Interviewer: What surface does this antibody Fv cover?

Designer: A helical face of the chaperone modulatory protein CbpM, mixing hydrophobic and charged side chains. The structures, and whether each change strengthens, weakens or preserves binding, are computed rather than measured.

Interviewer: The target sequence is: MRTPNQRHSHEEWEHTTEEVDLKIVQLAVMCNIRLLEPGVINRVLDNDTSLCHSDHQGAFEQLRGMVFLHYEIQKRLAGELGAADAAEVVARVRQHLLVRVGTQLGTPR

The starting design is: VH: QVQLQQSGPELVRPGASVKISCKASGYNFINGAINWVKQRPGQGLEWIGWIFPLRGATKYNEKFKGKATLTVDKSSSTAFMQLSSLTSEDSAVYFCATAVNLYSEYWGQGTTVTVSS VL: DIVMTQAAFSNPVTLGTSASISCRSSKSIEEDDIYNDLYWYLQRPGQSPQLLIYRISKRASGVPDRFSGSGSGTDFALRISRVEAEDVGVYYCGQDDYASLTFGTGTKLELK

In silico complex, binder last:
Amino acid sequence: MRTPNQRHSHEEWEHTTEEVDLKIVQLAVMCNIRLLEPGVINRVLDNDTSLCHSDHQGAFEQLRGMVFLHYEIQKRLAGELGAADAAEVVARVRQHLLVRVGTQLGTPR
Amino acid sequence: QVQLQQSGPELVRPGASVKISCKASGYNFINGAINWVKQRPGQGLEWIGWIFPLRGATKYNEKFKGKATLTVDKSSSTAFMQLSSLTSEDSAVYFCATAVNLYSEYWGQGTTVTVSS
Amino acid sequence: DIVMTQAAFSNPVTLGTSASISCRSSKSIEEDDIYNDLYWYLQRPGQSPQLLIYRISKRASGVPDRFSGSGSGTDFALRISRVEAEDVGVYYCGQDDYASLTFGTGTKLELK
């Protein structure tokens, strides 16, 4: 008897997340937004347009959409792992995002 | 403009199955989950489950496991819910809903299912 | 499992005055947690639910500023200043907790 449920590979979800994160980094650079600053990700999700110059509001809309998609993906992954592991998943995702954005925006010296 | 258009009312007999559709337009269908919600006459809202079109992943309220089955067709941007082994307790209005961002949420118009002998 | 508790009826109000609707959650909710969120919905007679408030206190797109949400921990309220006839309906709180959605039982707003 065939089971209707098919489990998604964590590697496939993580790969999809990586593609989304790379676009987020690109859009954050275009908007001159420091996602590493505390609360900034939430302000993006809350549509705080003051974060981005008026000339780049189209990129800001895309950034907001991609950040929303990133967390929708992670929410579904947390749903598969159970609520008990959700804080650890959230922490890993947040740290990964912050490291990649910081690397892109950082200046060596 | 975002719109969720649901299929029309269903009058069905006990023991049958029904499949309700929810056609999405005006946004990228893979960006958010489609939630399904039940409302019996004169009663509150009851979450059935969600389906995430990106990978077809689902989660069900335990009360509806075995009763409801959620699927999507990405090529037509349409979500489906099948209700099986219908009883009078399944007579309700069924809604689909999606969030496209944190501050905007869209609901279908509802599909009335009437299970009658 | 999460339980969202509401009284079935509000105290009746006069048009142009304010109303307050309470919701108690069995699980704590914090405003800065995007995975565990508190919503308010209005369902007018014969209509689909409409999102009013997300993240405890933030108004959804197009919602008038006479609607405000407040609360913390497990106790939350929706306040409606200057109640209008179109505000009549059933108000639901909702909690989204890591991919599970739970609705309150609903509170019917009544006019005097």
């Amino acid at each position: 008897m065939r089971t209707p449920n098919q489990r998604h590979s964590h590697e496939e979800w993580e790969h999809t997340t990586e593609e989304v994160d790379l676009k987020i980094v690109q859009l954050a650079v275009m908007c001159n937004i420091r996602l590493l600053e505390p609360g900034v990700i939430n302000r993006v999700l809350d549509n705080d347009t003051s974060l981005c110059h008026s000339d780049h509001q189209g990129a800001f809309e895309q950034l907001r959409g991609m950040v929303f998609l990133h967390y929708e993906i992670q929410k579904r992954l947390a749903g598969e792992l159970g609520a008990a592991d959700a804080a650890e998943v959230v922490a890993r995702v947040r740290q990964h995002l912050l490291v990649r954005v910081g690397t892109q925006l950082g200046t060596p010296r | 403009q975002v719109q969720l258009q649901q299929s029309g009312p269903e009058l069905v007999r006990p023991g049958a199955s029904v499949k309700i559709s929810c056609k999405a337009s005006g946004y990228n269908f893979i960006n958010g989950a489609i939630n399904w919600v039940k409302q019996r006459p004169g009663q509150g809202l009851e979450w059935i489950g969600w389906i995430f079109p990106l990978r077809g992943a689902t989660k069900y309220n335990e009360k509806f496991k075995g009763k409801a089955t959620l699927t999507v067709d990405k090529s037509s941007s349409t979500a489906f819910m099948q209700l099986s082994s219908l009883t009078s307790e399944d007579s309700a209005v069924y809604f689909c809903a999606t969030a496209v961002n944190l501050y905007s949420e869209y609901w279908g118009q509802g599909t009335t299912v009437t299970v009658s002998s | 499992d999460i339980v969202m508790t509401q009284a079935a009826f509000s105290n009746p109000v006069t048009l142009g005055t304010s109303a307050s609707i309470s919701c108690r959650s069995s699980k704590s909710i914090e405003e800065d947690d995007i995975y565990n969120d508190l919503y308010w919905y209005l369902q007018r007679p014969g209509q689909s639910p409409q999102l009013l408030i997300y993240r405890i206190s933030k108004r959804a797109s197009g919602v008038p500023d006479r609607f405000s949400g407040s609360g913390s921990g497990t106790d939350f309220a929706l306040r409606i200043s200057r109640v209008e006839a179109e505000d009549v309906g059933v108000y639901y709180c909702g909690q989204d907790d890591y991919a599970s959605l739970t609705f309150g039982t609903g509170t019917k707003l009544e006019l005097k």

Numbering runs sequentially along each chain. Is aspartate in place of heavy Asn31 an upgrade?

Designer: No, a predicted downgrade. Asn31, in CDR-H1, grazes target Phe68, Leu69 and Glu72. The variant has no reliable pose, but a negative charge may sit poorly beside that glutamate.

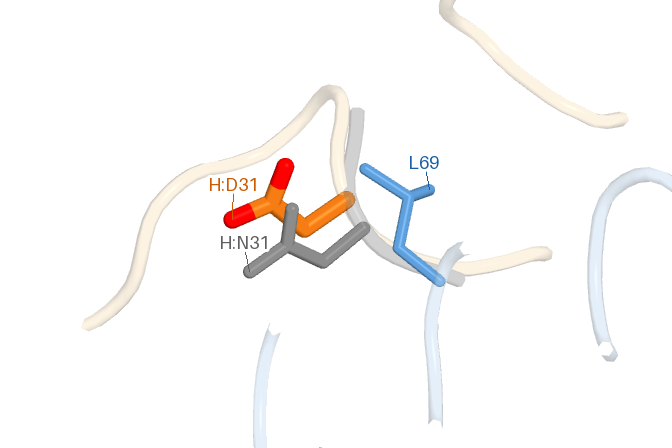
Aspartate (orange) in place of heavy Asn31 (gray), overlaid on the earlier pose near target Leu69 (blue). Here and below, any dashes link polar atoms that lie close in one sampled model; the description keeps to bonds found in a majority of the models.

Interviewer: What does tyrosine in place of heavy Ala33 do?

Designer: Predicted binding weakens. This CDR-H1 alanine rests against target Arg76. The variant's placement is uncertain, so crowding by the ring is only an inference.

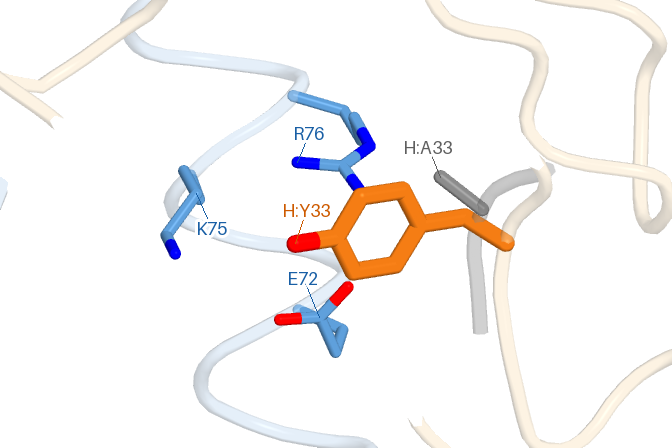
Tyrosine in place of heavy Ala33, overlaid on the earlier pose near target Glu72, Lys75 and Arg76.

Interviewer: Is arginine in place of light Ser100 bad news?

Designer: No, predicted binding rises, and this becomes the working design. Neither residue steadily touches the target from CDR-L3. Elsewhere, heavy Arg55 and Lys59 gain salt bridges to target Glu19 and Glu80, while light Arg55 loses one to target Asp46. Any benefit seems indirect.

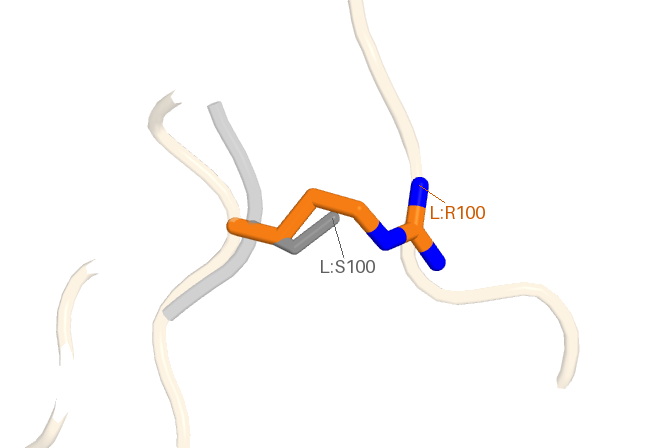
Arginine in place of light Ser100, with the old binder overlaid on the new pose.

Interviewer: With asparagine in place of heavy Phe52 and glutamine in place of heavy Asn101, is binding tightened or loosened?

Designer: Greatly loosened, by prediction. Phe52, in CDR-H2, lies against target Leu69, Glu72, Ile73 and Arg76; Asn101, in CDR-H3, only brushes target Arg64 and Phe68. No dependable pose emerges. Losing the ring is a plausible cause, but this trial cannot separate the changes.

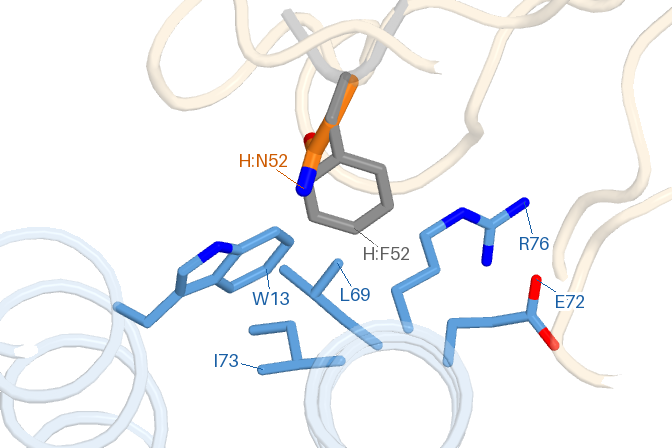
Asparagine in place of heavy Phe52, overlaid on the earlier pose among target Trp13, Leu69, Ile73 and Arg76.

Interviewer: Is aspartate in place of heavy Tyr103 likely to gain or lose affinity?

Designer: A gain is expected, and it is carried forward. The tyrosine leans on target Asn47, whereas the aspartate forms a salt bridge with target Arg64. Its CDR-H3 neighbors Asn101 and Leu102 also settle against target Arg64 and Leu45, respectively. Charge pairing probably anchors the loop.

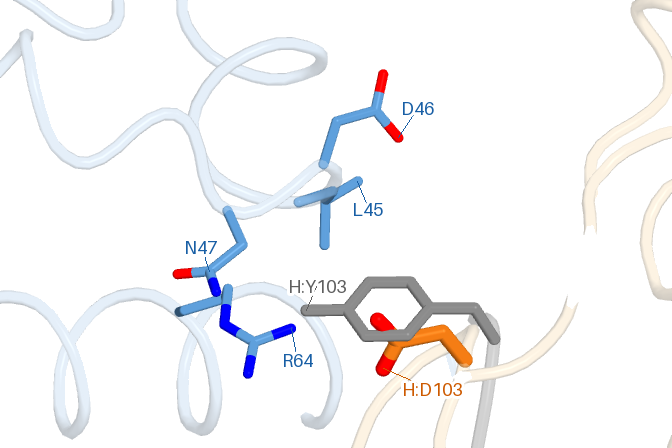
Aspartate in place of heavy Tyr103, near target Asn47 and Arg64.

Interviewer: Does serine in place of heavy Ala99 hurt or help?

Designer: Neither, in the prediction, so alanine stays. Both small side chains meet target Phe68 from CDR-H3, and the hydroxyl adds no evident benefit.

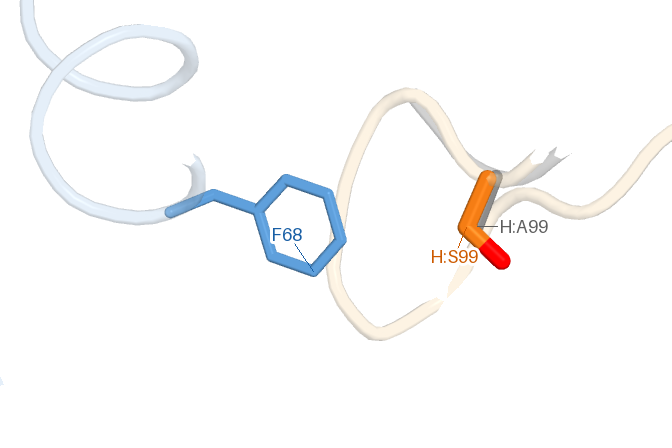
Serine in place of heavy Ala99, beside target Phe68.

Interviewer: Is glutamate in place of heavy Trp50, with tyrosine in place of heavy Asp103, an upgrade?

Designer: No, a computed downgrade. In CDR-H2, glutamate keeps tryptophan's contact with target Arg76 and adds a salt bridge. But the returning tyrosine only skims target Leu45, Asn47 and Arg64, giving up the bridge to Arg64. That reverses an earlier gain and could explain the decline; the glutamate's own effect remains unknown.

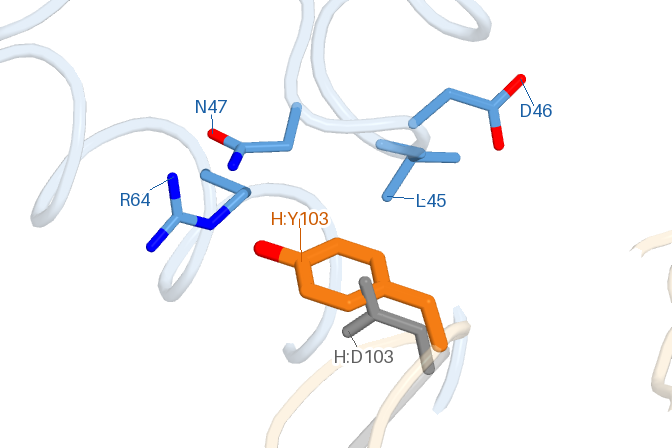
Tyrosine in place of heavy Asp103, near target Leu45, Asn47 and Arg64.

Interviewer: What follows from phenylalanine in place of light Tyr35 and lysine in place of light Tyr98?

Designer: Weaker modelled binding. In CDR-L1, phenylalanine keeps the contacts with target Gln74 and Lys75 and adds Tyr71. In CDR-L3, Tyr98's packing on target Ala78 gives way to a lysine hovering near target Lys75. Lost packing and like charges may be costly, though neither change is isolated.

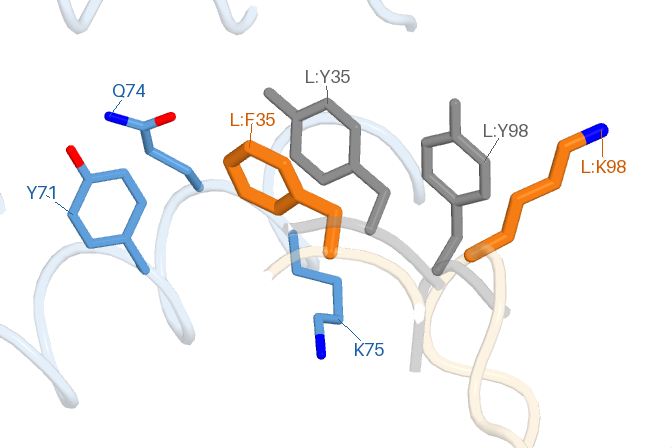
Phenylalanine in place of light Tyr35 and lysine in place of light Tyr98, near target Tyr71, Gln74 and Lys75, with the old binder overlaid on the new pose.

Interviewer: Is proline in place of heavy Ala99 bad news?

Designer: It is neutral news, by prediction, and alanine stays. Proline also rests on target Phe68, suggesting that various compact residues fit. Added contacts elsewhere, including heavy Lys59 with target Glu80, bring no clear advantage.

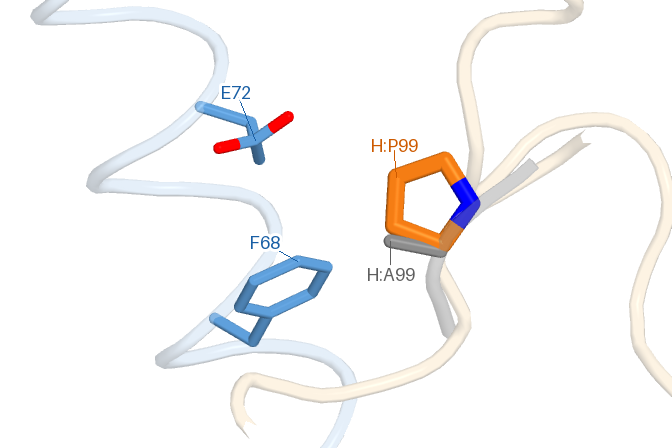
Proline in place of heavy Ala99, near target Phe68 and Glu72.

Interviewer: Do tyrosine in place of heavy Leu102 and leucine in place of light Tyr35 tighten or loosen binding?

Designer: They tighten it in the model, and both join the working design. Tyr102 retains leucine's contacts with target Leu45 and Phe68, offering a broader surface. Leu35 keeps target Gln74 and Lys75 and adds Tyr71, although phenylalanine does that too in a weaker variant. Heavy Leu54 also gains target Leu69 and Ile73. The overall fit may improve, and the credit belongs to the pair.

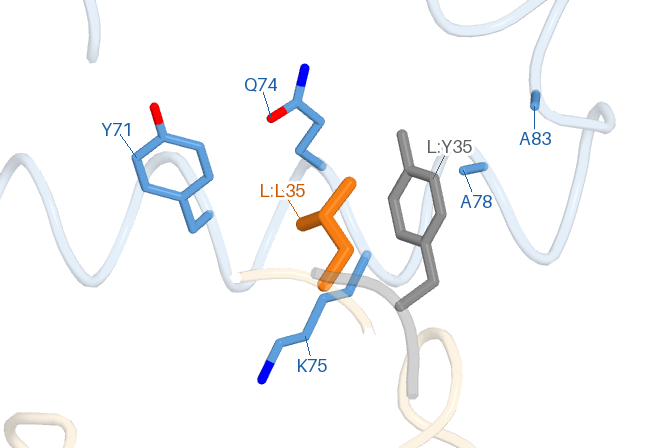
Leucine in place of light Tyr35, near target Tyr71, Gln74 and Lys75.

Interviewer: Would valine in place of light Ile29 gain or lose affinity?

Designer: Predicted affinity holds, and isoleucine stays. Neither has a lasting target contact from CDR-L1, so trimming a carbon probably matters little.

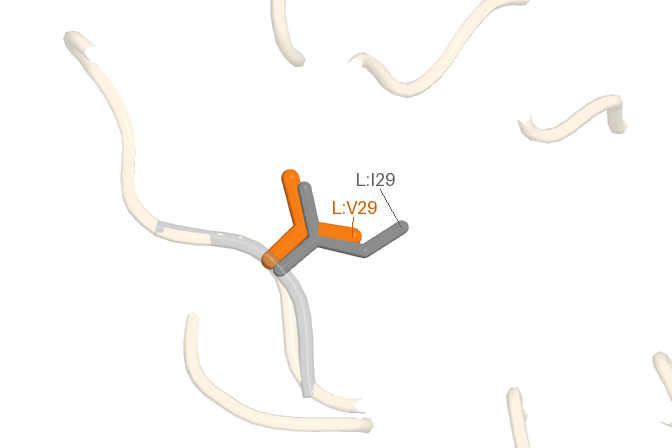
Valine in place of light Ile29, with no target residue close enough to draw.

Interviewer: Does phenylalanine in place of heavy Leu54 hurt or help?

Designer: It is predicted to hurt. This CDR-H2 leucine touches target Thr16, Leu69 and Ile73; phenylalanine keeps only Thr16. Neighboring heavy Arg55 also loses its packing on target Trp13 and Thr16. The rigid ring seems the wrong shape.

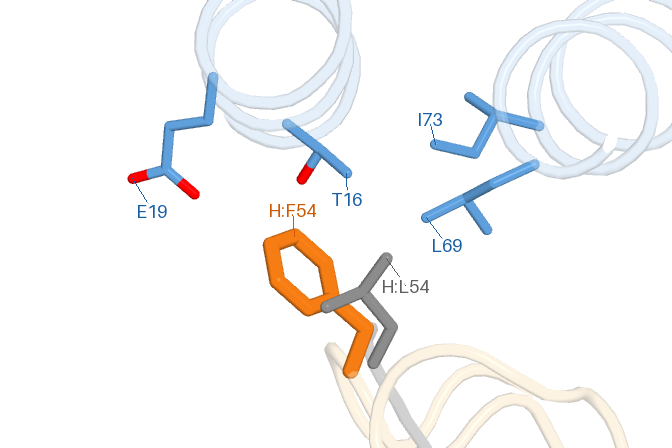
Phenylalanine in place of heavy Leu54, near target Thr16, Leu69 and Ile73.

Interviewer: Is serine in place of heavy Phe52 an upgrade?

Designer: No, a large predicted downgrade. The ring now spans target Trp13, Leu69, Ile73 and Arg76, while serine holds none steadily. Heavy Leu54 loses target Leu69 and Ile73 as well. This lone change suggests that the ring supports the whole hydrophobic cluster, consistent with the asparagine trial.

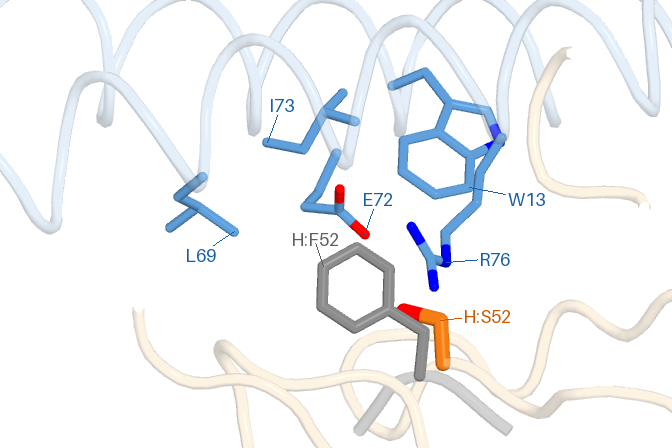
Serine in place of heavy Phe52, among target Trp13, Leu69, Ile73 and Arg76.

Interviewer: What does serine in place of heavy Ala99 do in the current working design?

Designer: Computed binding is again about the same. Either residue contacts target Phe68, and alanine remains.

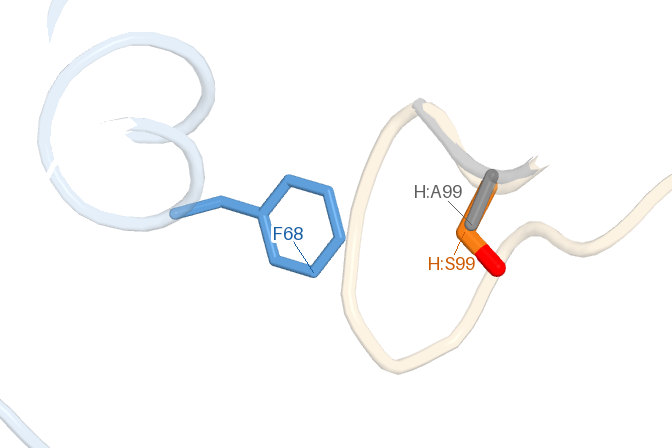
Serine in place of heavy Ala99, next to target Phe68.

Interviewer: Is histidine in place of light Arg55 bad news?

Designer: Neutral news, as predicted, so arginine stays. From CDR-L2 it hydrogen-bonds to target Asn42 and forms a salt bridge with Asp46, and histidine keeps neither. Heavy Asn101 gains a hydrogen bond to the backbone of target Gly65, which may compensate, but the contacts don't settle why so little changes.

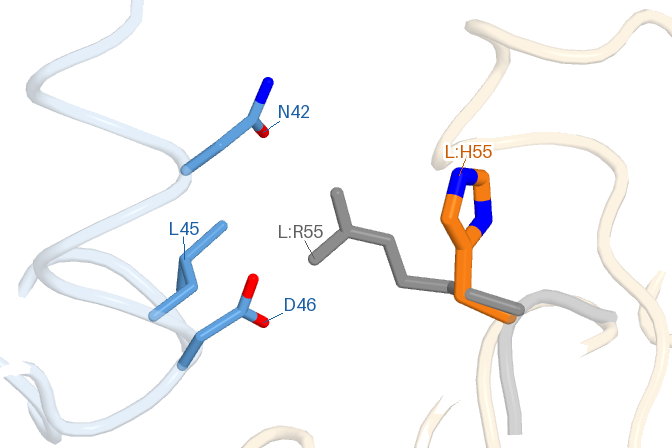
Histidine in place of light Arg55, near target Asn42 and Asp46.

Interviewer: Which design comes out best?

Designer: The one with heavy Tyr102 and Asp103 and light Leu35 and Arg100. It has a confidently modelled interface and far better predicted binding than the start: VH: QVQLQQSGPELVRPGASVKISCKASGYNFINGAINWVKQRPGQGLEWIGWIFPLRGATKYNEKFKGKATLTVDKSSSTAFMQLSSLTSEDSAVYFCATAVNYDSEYWGQGTTVTVSS VL: DIVMTQAAFSNPVTLGTSASISCRSSKSIEEDDILNDLYWYLQRPGQSPQLLIYRISKRASGVPDRFSGSGSGTDFALRISRVEAEDVGVYYCGQDDYARLTFGTGTKLELK

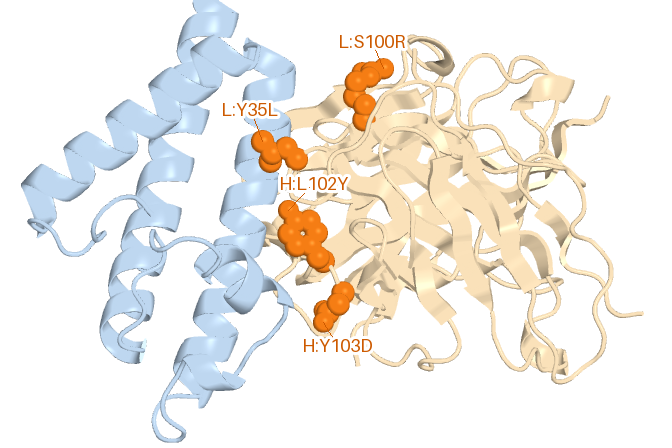
The final complex, with the target pale blue, the binder pale orange and the changed side chains as orange spheres.

Interviewer: What does this target want from a binder?

Designer: The predictions favor an aromatic ring at heavy 52 and leucine at heavy 54, together covering target Trp13, Thr16, Leu69, Ile73 and Arg76. They favor aspartate at heavy 103, facing target Arg64. As a pair, tyrosine at heavy 102 and leucine at light 35 suit target Leu45 and Phe68 on one side and Tyr71, Gln74 and Lys75 on the other. Arginine at light 100 is favored without direct contact, and heavy 99 accepts several compact residues.

They argue against a small polar residue at heavy 52, phenylalanine at heavy 54, tyrosine at heavy 33 and aspartate at heavy 31. Lysine at light 98, near target Lys75, is also suspect, though it appears only alongside another change.